# Reading an antibody interface with a stress-response A/B barrel protein

The starting design is an antibody Fv that sits mainly against a helical face of its target, a bacterial stress-response A/B barrel domain-containing protein.

Target: MIEHIVLLAWKEGTPHAEQERLLRELLALKEQIPGIVSVSGGENFSARSQGYHHGFLVTFKDRASLDAYGPHKAHQRVVAQLQPVLQSILVLDFERATE

Starting design: VH: EVQLVESGGGLVQPGGSLRLSCAASGFTLSDSYMNWVRQAPGKGLEWVGEINLELLEVTTHYAESVKGRFTISRDDSKNSLYLQMNSLKTEDTAVYYCARDDLLAGLNSDDPGESYPWGQGTTVTVSS VL: DIVMTQTPLSLSVTPGQPASISCKSSQSYPPEIEKKFFNWVLQKPGQSPQRLIYEASNRYSGVPDRFSGSGSGTDFTLKISRVEAEDVGVYYCMQATKSWTFGQGTKLEIK

Folding the sequences together gives this model.
Amino acid sequence: MIEHIVLLAWKEGTPHAEQERLLRELLALKEQIPGIVSVSGGENFSARSQGYHHGFLVTFKDRASLDAYGPHKAHQRVVAQLQPVLQSILVLDFERATE
Amino acid sequence: EVQLVESGGGLVQPGGSLRLSCAASGFTLSDSYMNWVRQAPGKGLEWVGEINLELLEVTTHYAESVKGRFTISRDDSKNSLYLQMNSLKTEDTAVYYCARDDLLAGLNSDDPGESYPWGQGTTVTVSS
Amino acid sequence: DIVMTQTPLSLSVTPGQPASISCKSSQSYPPEIEKKFFNWVLQKPGQSPQRLIYEASNRYSGVPDRFSGSGSGTDFTLKISRVEAEDVGVYYCMQATKSWTFGQGTKLEIK
Repeated sequence: MIEHIVLLAWKEGTPHAEQERLLRELLALKEQIPGIVSVSGGENFSARSQGYHHGFLVTFKDRASLDAYGPHKAHQRVVAQLQPVLQSILVLDFERATE
Repeated sequence: EVQLVESGGGLVQPGGSLRLSCAASGFTLSDSYMNWVRQAPGKGLEWVGEINLELLEVTTHYAESVKGRFTISRDDSKNSLYLQMNSLKTEDTAVYYCARDDLLAGLNSDDPGESYPWGQGTTVTVSS
Repeated sequence: DIVMTQTPLSLSVTPGQPASISCKSSQSYPPEIEKKFFNWVLQKPGQSPQRLIYEASNRYSGVPDRFSGSGSGTDFTLKISRVEAEDVGVYYCMQATKSWTFGQGTKLEIK
């Protein structure tokens, strides 16, 4: 299991409705891209946010599924919409630790 | 308006190298996914590879036939895309096009069918 | 890997008559995904390719309404209701879910 964590910081002036719409498009990728086990995401309400407004988490079946996710057109279409309105992104990819 | 102009094609011997350029105008090239496509004489279109937009760390993907020999890059200060071709083979003889990926077709409410043109192409001939 | 198979590979049409080009994908994605990233491209003689149809059925701006696309699953069709002299060229289907995969092309000629 591969965990893909993404933190999103929107440019100043980006409408909240647009932020929520784009988050929903990211969540909808589970139904469009194979190899996704689960997705979750939402608005960051932490006092320790470091300027990140939303979080997004994808669990992939394996590393090959993560590698195929980036070039998938459905993913690229959402990223192209993020480009003009996203100030920064932080990504963490890791293999799920065994107990 | 929006234009792509390829250059750098020419005649080269097998095993040689060549660097193609694609100059963009009318848009910021790093805001888009960019692709190279080629067409061998008398043949159909073949995808060569892509480079992602600036938001992400730069990644590239290639057709198996060119992987390890070709490298896509861009220079944001010159608004230009490049294809470095090494270890050229006669099978690489083609017209090479650069093209902006039209991922947002249907989403611009003012012009849902807005299209981005391909470049005019540049010819690469690999021959002894 | 995906193979896009076009039929016919060559088509000769009397001006004013309809034309139809079929494209079949070797791989089935969910129908909505396959259709969403399915395109038609035209290459006129001596020119670079130009986009005709996106999402299987939507015309790009400036494409005449005599062009229409349809299909779902693995089977897609491009129709020209009344062929004109300017329509000559090679028509490619393209599946773009990941990399761009083109059909072999269909050459349209005027009789």

All structures and binding effects here are computed, not observed. Binder residues carry H: (heavy chain) or L: (light chain), and target residues have no prefix. Numbering is sequential along each chain.

The binder's CDR-H2 loop lays leucines against V79, A80, L82, Q83 and L86, while CDR-H3 follows the helix from K73 to Q81. The light chain reaches Q32, H72 and K73. Salt bridges join H:D101 to K73 and L:E55 to R77. This design is the first baseline.

## CDR-H2 and the light-chain loops

Problem: A variant combines L to F at position H:56 (CDR-H2), P to S at L:30 (CDR-L1) and K to Y at L:98 (CDR-L3). Is it predicted to be a stronger binder than the baseline?

Solution: Yes, stronger, and all three mutations carry forward. H:L56 rests on V79, whereas H:F56 reaches strand residues S88 and I89. L:Y98 replaces a glancing lysine, packing against A68 and H72 and hydrogen-bonding to K73 through its backbone. L:30 makes no steady contact either way. The rings plausibly help by covering more surface, though neither is isolated here.

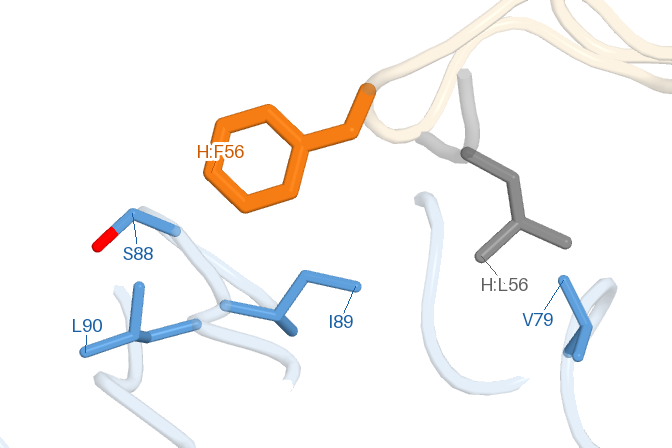
L to F at position H:56, with the old side chain gray, the new one orange, and target residues V79, S88, I89 and L90 blue. Here and below, any dashes link polar atoms that lie close in one sampled model; a bond that most other predictions lack is treated as absent in the text.

Problem: Would E to Y at position H:54 (CDR-H2), A to W at H:105 (CDR-H3) and E to T at L:55 (CDR-L2) tighten or loosen the modelled grip?

Solution: Loosen it, so the baseline stays. H:Y54 finds H75 and V79, but R77 loses its salt bridge with L:E55 and its hydrogen bond to the H:A105 backbone. Those polar losses may outweigh the new packing.

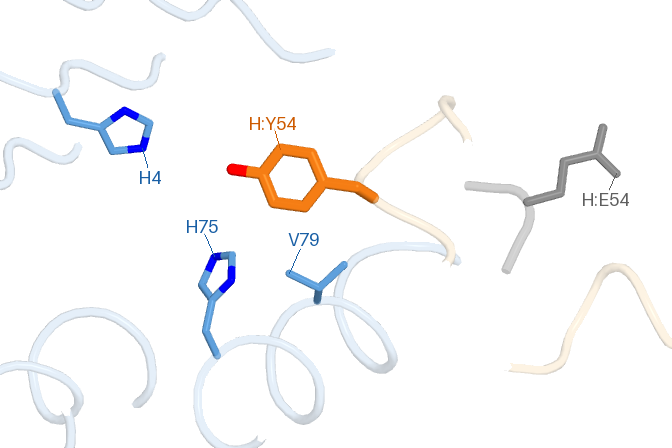
E to Y at position H:54 near target residues H4, H75 and V79, with the old binder overlaid on the new pose.

Problem: Does N to Y at position H:52, in CDR-H2, improve predicted binding?

Solution: Yes, it goes up, and this variant becomes the baseline. The asparagine has no steady partner, while the longer tyrosine packs against Q76 and hydrogen-bonds to it. H:Y33 also gains a bond to the Q76 backbone. Enclosing Q76 probably explains the gain, which comes despite a lost salt bridge between H:E50 and K73.

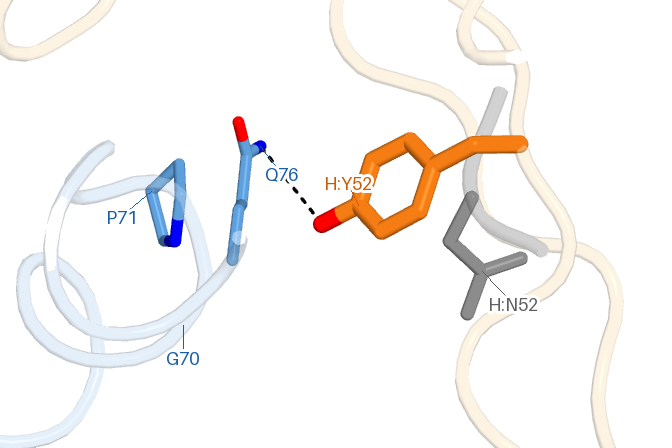
N to Y at position H:52, near G70, P71 and Q76.

Problem: Which direction does computed binding move with K to L at position L:36, in CDR-L1?

Solution: Nowhere; it stays about flat, and the lysine remains. Leucine removes a positive charge near R77 but hardly reaches that residue, and H:L103 loses its own hold on R77. Reduced repulsion and lost contact may cancel.

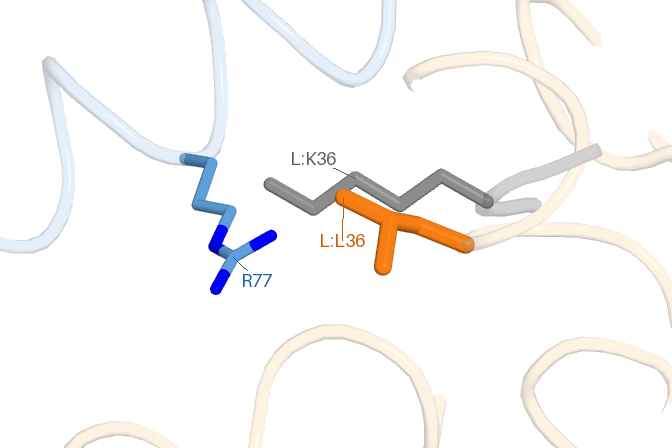
K to L at position L:36, near R77.

Problem: A variant has E to D at position H:54, F to Y at H:56, I to V at L:33 (CDR-L1) and T to I at L:97 (CDR-L3). Is it expected to be a stronger binder?

Solution: Yes, stronger, and all four join the baseline. H:D54 hydrogen-bonds to Q76, where glutamate only skims the target. H:Y56 keeps I89 and bonds to the Q87 backbone. L:V33 adds H72, and L:I97 preserves the threonine's contacts. H:Y33 takes over from H:Y52 in bonding to the Q76 side chain, and the H:E50 salt bridge returns. Better polar pairing seems likely, but no single mutation can claim the gain.

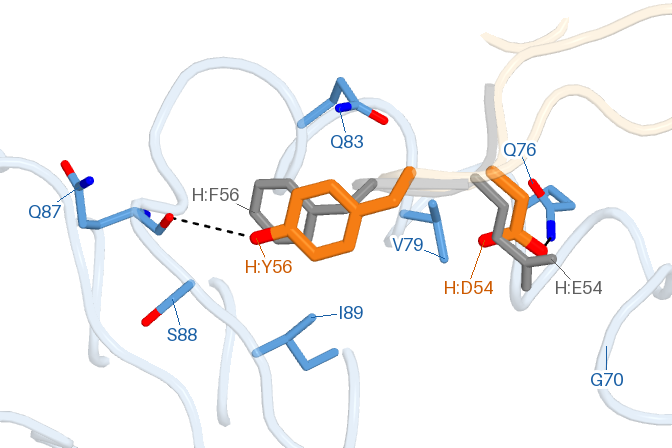
F to Y at position H:56 and E to D at H:54, with target residues including Q76, Q87 and I89.

## The helix and its neighbouring strand

Problem: Would Y to M at position H:33 (CDR-H1), L to W at H:55 (CDR-H2) and K to W at L:36 tighten or loosen the predicted grip?

Solution: Loosen it, and none is kept. Methionine still touches Q76 but lacks the tyrosine's hydrogen-bonding hydroxyl. H:W55 covers the leucine's hydrophobic patch without its backbone bond to Q83, and L:W36 gives up the lysine's bond to Q32. Extra bulk apparently cannot replace these polar contacts.

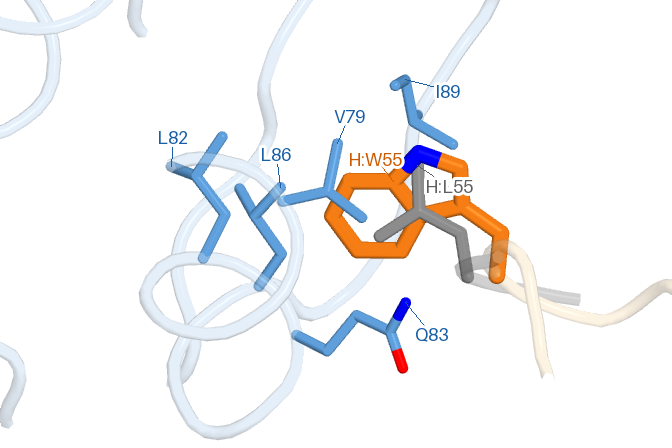
L to W at position H:55, near V79, L82, Q83, L86 and I89.

Problem: Does modelled binding improve with Y to L at position H:56, S to T at H:109 (CDR-H3), S to P at L:30 and A to S at L:96 (CDR-L3)?

Solution: No, it worsens, so the baseline holds. H:L56 still reaches I89 but loses the bond to Q87, and H:Y33 stops bonding to Q76. New backbone bonds from H:L56 to Q83 and L:S96 to K73 seem insufficient compensation. Positions H:109 and L:30 make little or no contact before or after.

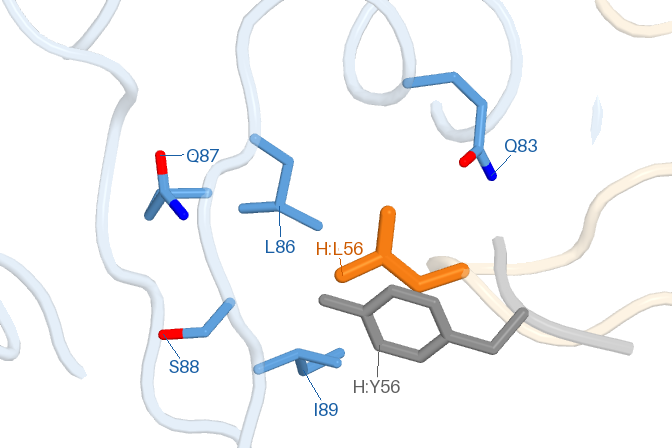
Y to L at position H:56, near Q83 and L86 through I89.

Problem: Which direction does predicted binding move with E to G at position H:50, in CDR-H2?

Solution: Sharply downward, so glutamate stays. Glycine has no side chain to pair with K73, and a new bridge from H:D101 does not rescue the variant. H:D54 also releases Q76, H:Y33 leaves A80 and H:L55 leaves L86. Since an earlier variant improves while losing the H:E50 bridge, the glutamate probably supports the surrounding loops as well as supplying charge.

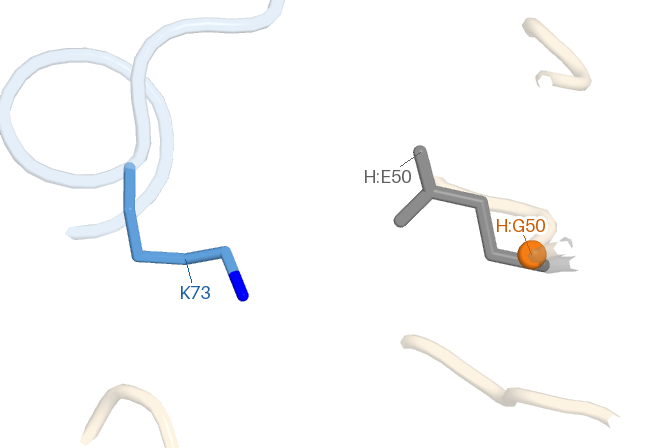
E to G at position H:50, near K73.

Problem: A variant carries L to Q at position H:53, L to I at H:55 and Y to L at H:56, all in CDR-H2, plus Y to K at L:98. Is it a stronger binder in the prediction?

Solution: No, far weaker, and it is set aside. H:Q53 loses the leucine's packing on Q83, H:I55 loses the backbone bond to Q83, and H:L56 loses the bond to Q87. L:K98 keeps H72 but leaves A68 and P71. Weakening separate patches together may explain the large drop.

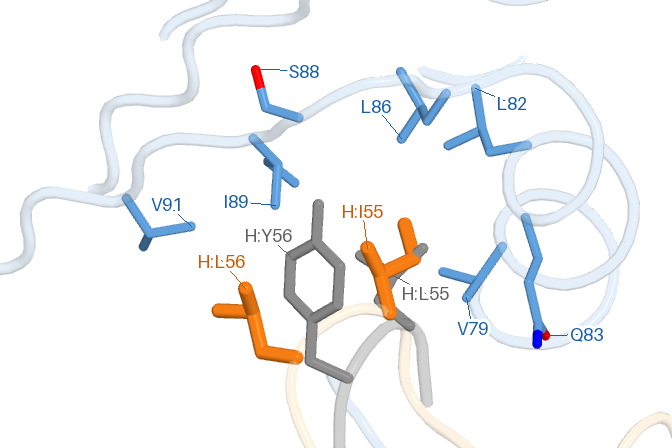
L to I at position H:55 and Y to L at H:56, with target residues including V79, Q83, I89 and V91.

Problem: Would E to D at position H:50, L to Y at H:104 (CDR-H3), V to L at L:33 and I to Y at L:97 tighten or loosen the computed grip?

Solution: Loosen it greatly, and none carries forward. The three enlarged side chains keep their partners without adding any. H:D50 retains the negative charge but no longer pairs with K73, presumably being too short, and H:Y33 loses its bonds to Q76. Reach may matter at H:50, though crowding elsewhere could contribute.

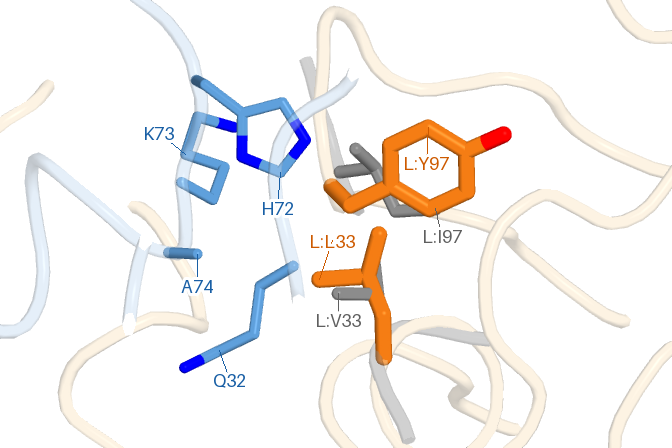
I to Y at position L:97 and V to L at L:33, near Q32, H72, K73 and A74.

Problem: Do D to E at position H:54, Y to L at H:56, S to P at L:30 and K to L at L:36 improve expected binding?

Solution: No, it gets worse, and the baseline stands. Hydrogen bonds vanish between H:54 and Q76, H:56 and Q87, and L:36 and Q32, along with the H:E50 salt bridge. L:30 remains peripheral. The result fits a role for the polar contacts of CDR-H2 without separating them.

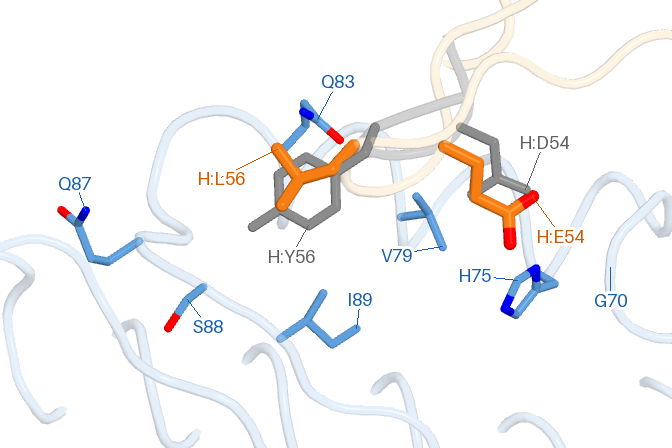
D to E at position H:54 and Y to L at H:56, with target residues including H75, V79, Q83 and Q87.

## Around H72, K73 and Q32

Problem: Which direction does modelled binding move with Y to R at position H:52, E to S at L:34 (CDR-L1) and K to D at L:36?

Solution: Steeply downward, so none is adopted. Aspartate might seem a natural partner for R77, yet L:D36 only grazes it and loses the lysine's bond to Q32. H:R52 touches P71 and Q76, but its positive charge may be unwelcome near K73, and H:Y33 loses its bond to the Q76 backbone. L:34 has no steady contact in either form.

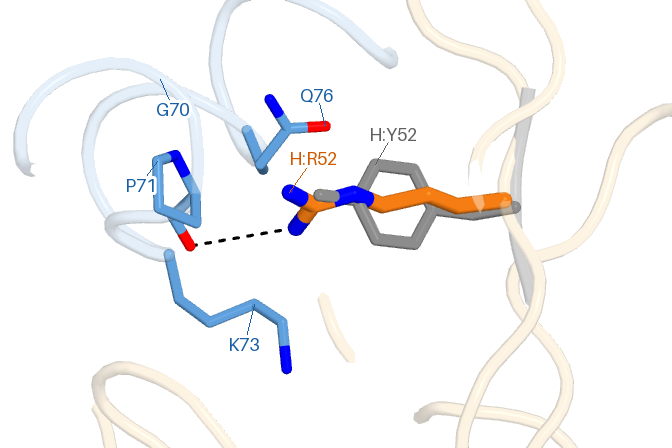
Y to R at position H:52, near G70, P71, K73 and Q76.

Problem: Is a variant with L to Q at position H:104, A to F at H:105 and Y to D at L:98 predicted to be stronger than the baseline?

Solution: No, much weaker, and it is dropped. The pose shifts: H:104 leaves A80, H:L107 leaves R77, and the tyrosine's packing on A68, P71 and H72 disappears. L:D98 forms a salt bridge with R77 and the H:F105 backbone bonds to Q76, but these appear poor substitutes for the former fit.

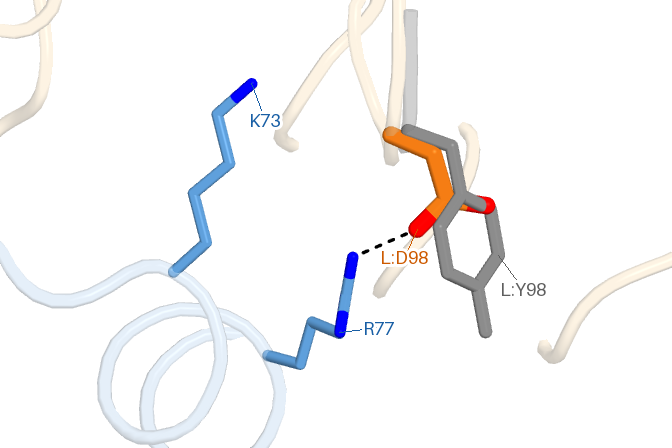
Y to D at position L:98 near K73 and R77, with the old binder overlaid on the new pose.

Problem: Would E to R at position H:50, L to I at H:107 (CDR-H3), A to T at L:96 and I to T at L:97 tighten or loosen the expected grip?

Solution: Loosen it severely, leaving the baseline unchanged. Arginine cannot form the salt bridge with K73, and H:Y33 and H:D54 lose bonds to Q76. K73 turns to H:D101, H:D102 and L:T96 instead, while H:I107 and L:T97 keep their predecessors' contacts. Given the glycine result, losing H:E50 is the likeliest cause.

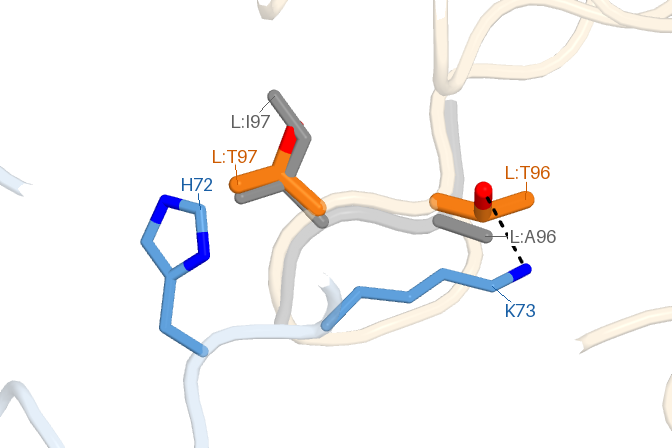
I to T at position L:97 and A to T at L:96, near H72 and K73.

Problem: Does Y to Q at position L:98 make predicted binding better?

Solution: No, worse, so tyrosine stays. Glutamine retains the bonds to A68 and K73, still touches H72 and even bonds to its backbone. What goes is the packing against A68 and P71. This lone mutation suggests that the ring's broad surface supplies something hydrogen bonds do not.

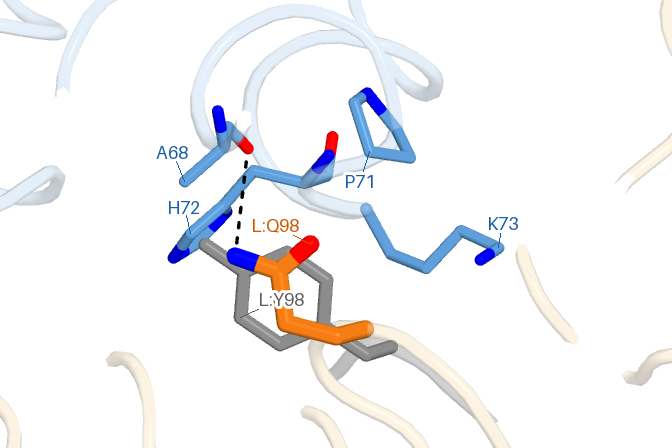
Y to Q at position L:98, near A68, P71, H72 and K73.

Problem: Which direction does computed binding move with E to H at position L:32, in CDR-L1?

Solution: It stays roughly flat, and glutamate is retained. L:E32 leans on Q32, whereas histidine merely brushes E31. L:S30 gains a bond to the Q32 backbone as L:K36 loses its packing on R77. This rim seems able to trade contacts at little cost.

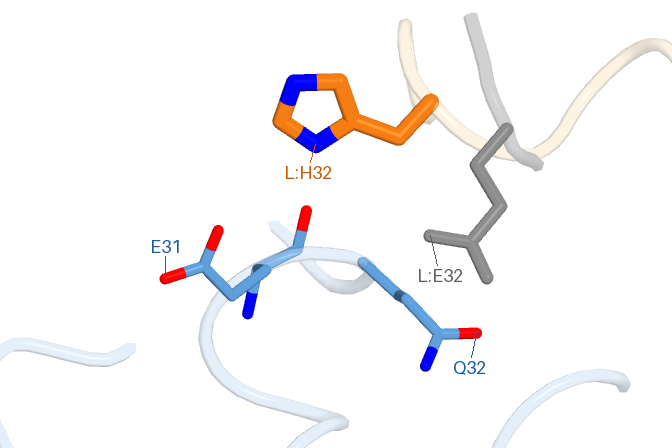
E to H at position L:32, near E31 and Q32.

Problem: Does A to S at position L:96, on its own, improve modelled binding?

Solution: No, it stays about the same, and alanine remains. Either small residue only grazes K73, and the added hydroxyl finds no steady target partner. The loss in the earlier variant containing L:S96 therefore probably comes from its other mutations.

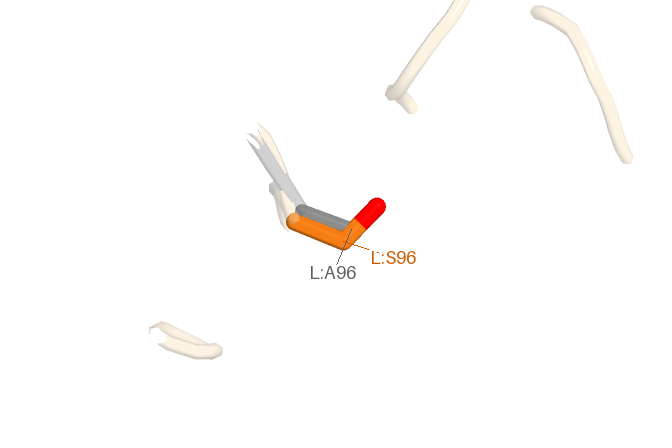
A to S at position L:96, with no target residue close enough to draw.

## What the target wants from a binder

The best design is the baseline established by the fifth variant, predicted to bind far better than the start and with a confidently modelled interface. It carries H:Y52, H:D54, H:Y56, L:S30, L:V33, L:I97 and L:Y98.

Final design: VH: EVQLVESGGGLVQPGGSLRLSCAASGFTLSDSYMNWVRQAPGKGLEWVGEIYLDLYEVTTHYAESVKGRFTISRDDSKNSLYLQMNSLKTEDTAVYYCARDDLLAGLNSDDPGESYPWGQGTTVTVSS VL: DIVMTQTPLSLSVTPGQPASISCKSSQSYSPEVEKKFFNWVLQKPGQSPQRLIYEASNRYSGVPDRFSGSGSGTDFTLKISRVEAEDVGVYYCMQAIYSWTFGQGTKLEIK

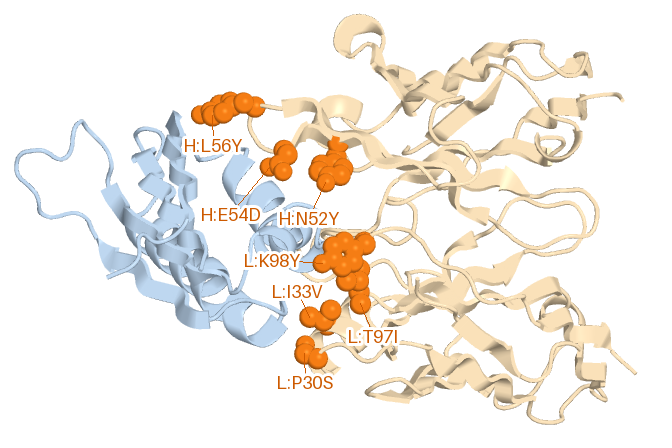
The final complex, with the target pale blue, the binder pale orange and side chains that differ from the start as orange spheres.

The predictions most clearly favor three residues, each tested alone: glutamate at H:50 to reach K73, tyrosine at H:52 against Q76, and tyrosine at L:98 across A68, P71 and H72.

With less certainty, combined variants favor hydrogen-bonding partners for Q76 in H:Y33 and H:D54, and a ring with a hydroxyl at H:56 for I89 and the Q87 backbone. They also support keeping leucines at H:53, H:55 and H:104 along the helix, and the acidic L:E55 opposite R77.

The tested swaps at L:32 and L:96, and leucine at L:36, change predicted binding little on their own. The predictions argue against shortening H:E50 or reversing its charge, removing the interface tyrosines, and adding bulk or a new salt bridge at the expense of established packing and hydrogen bonds.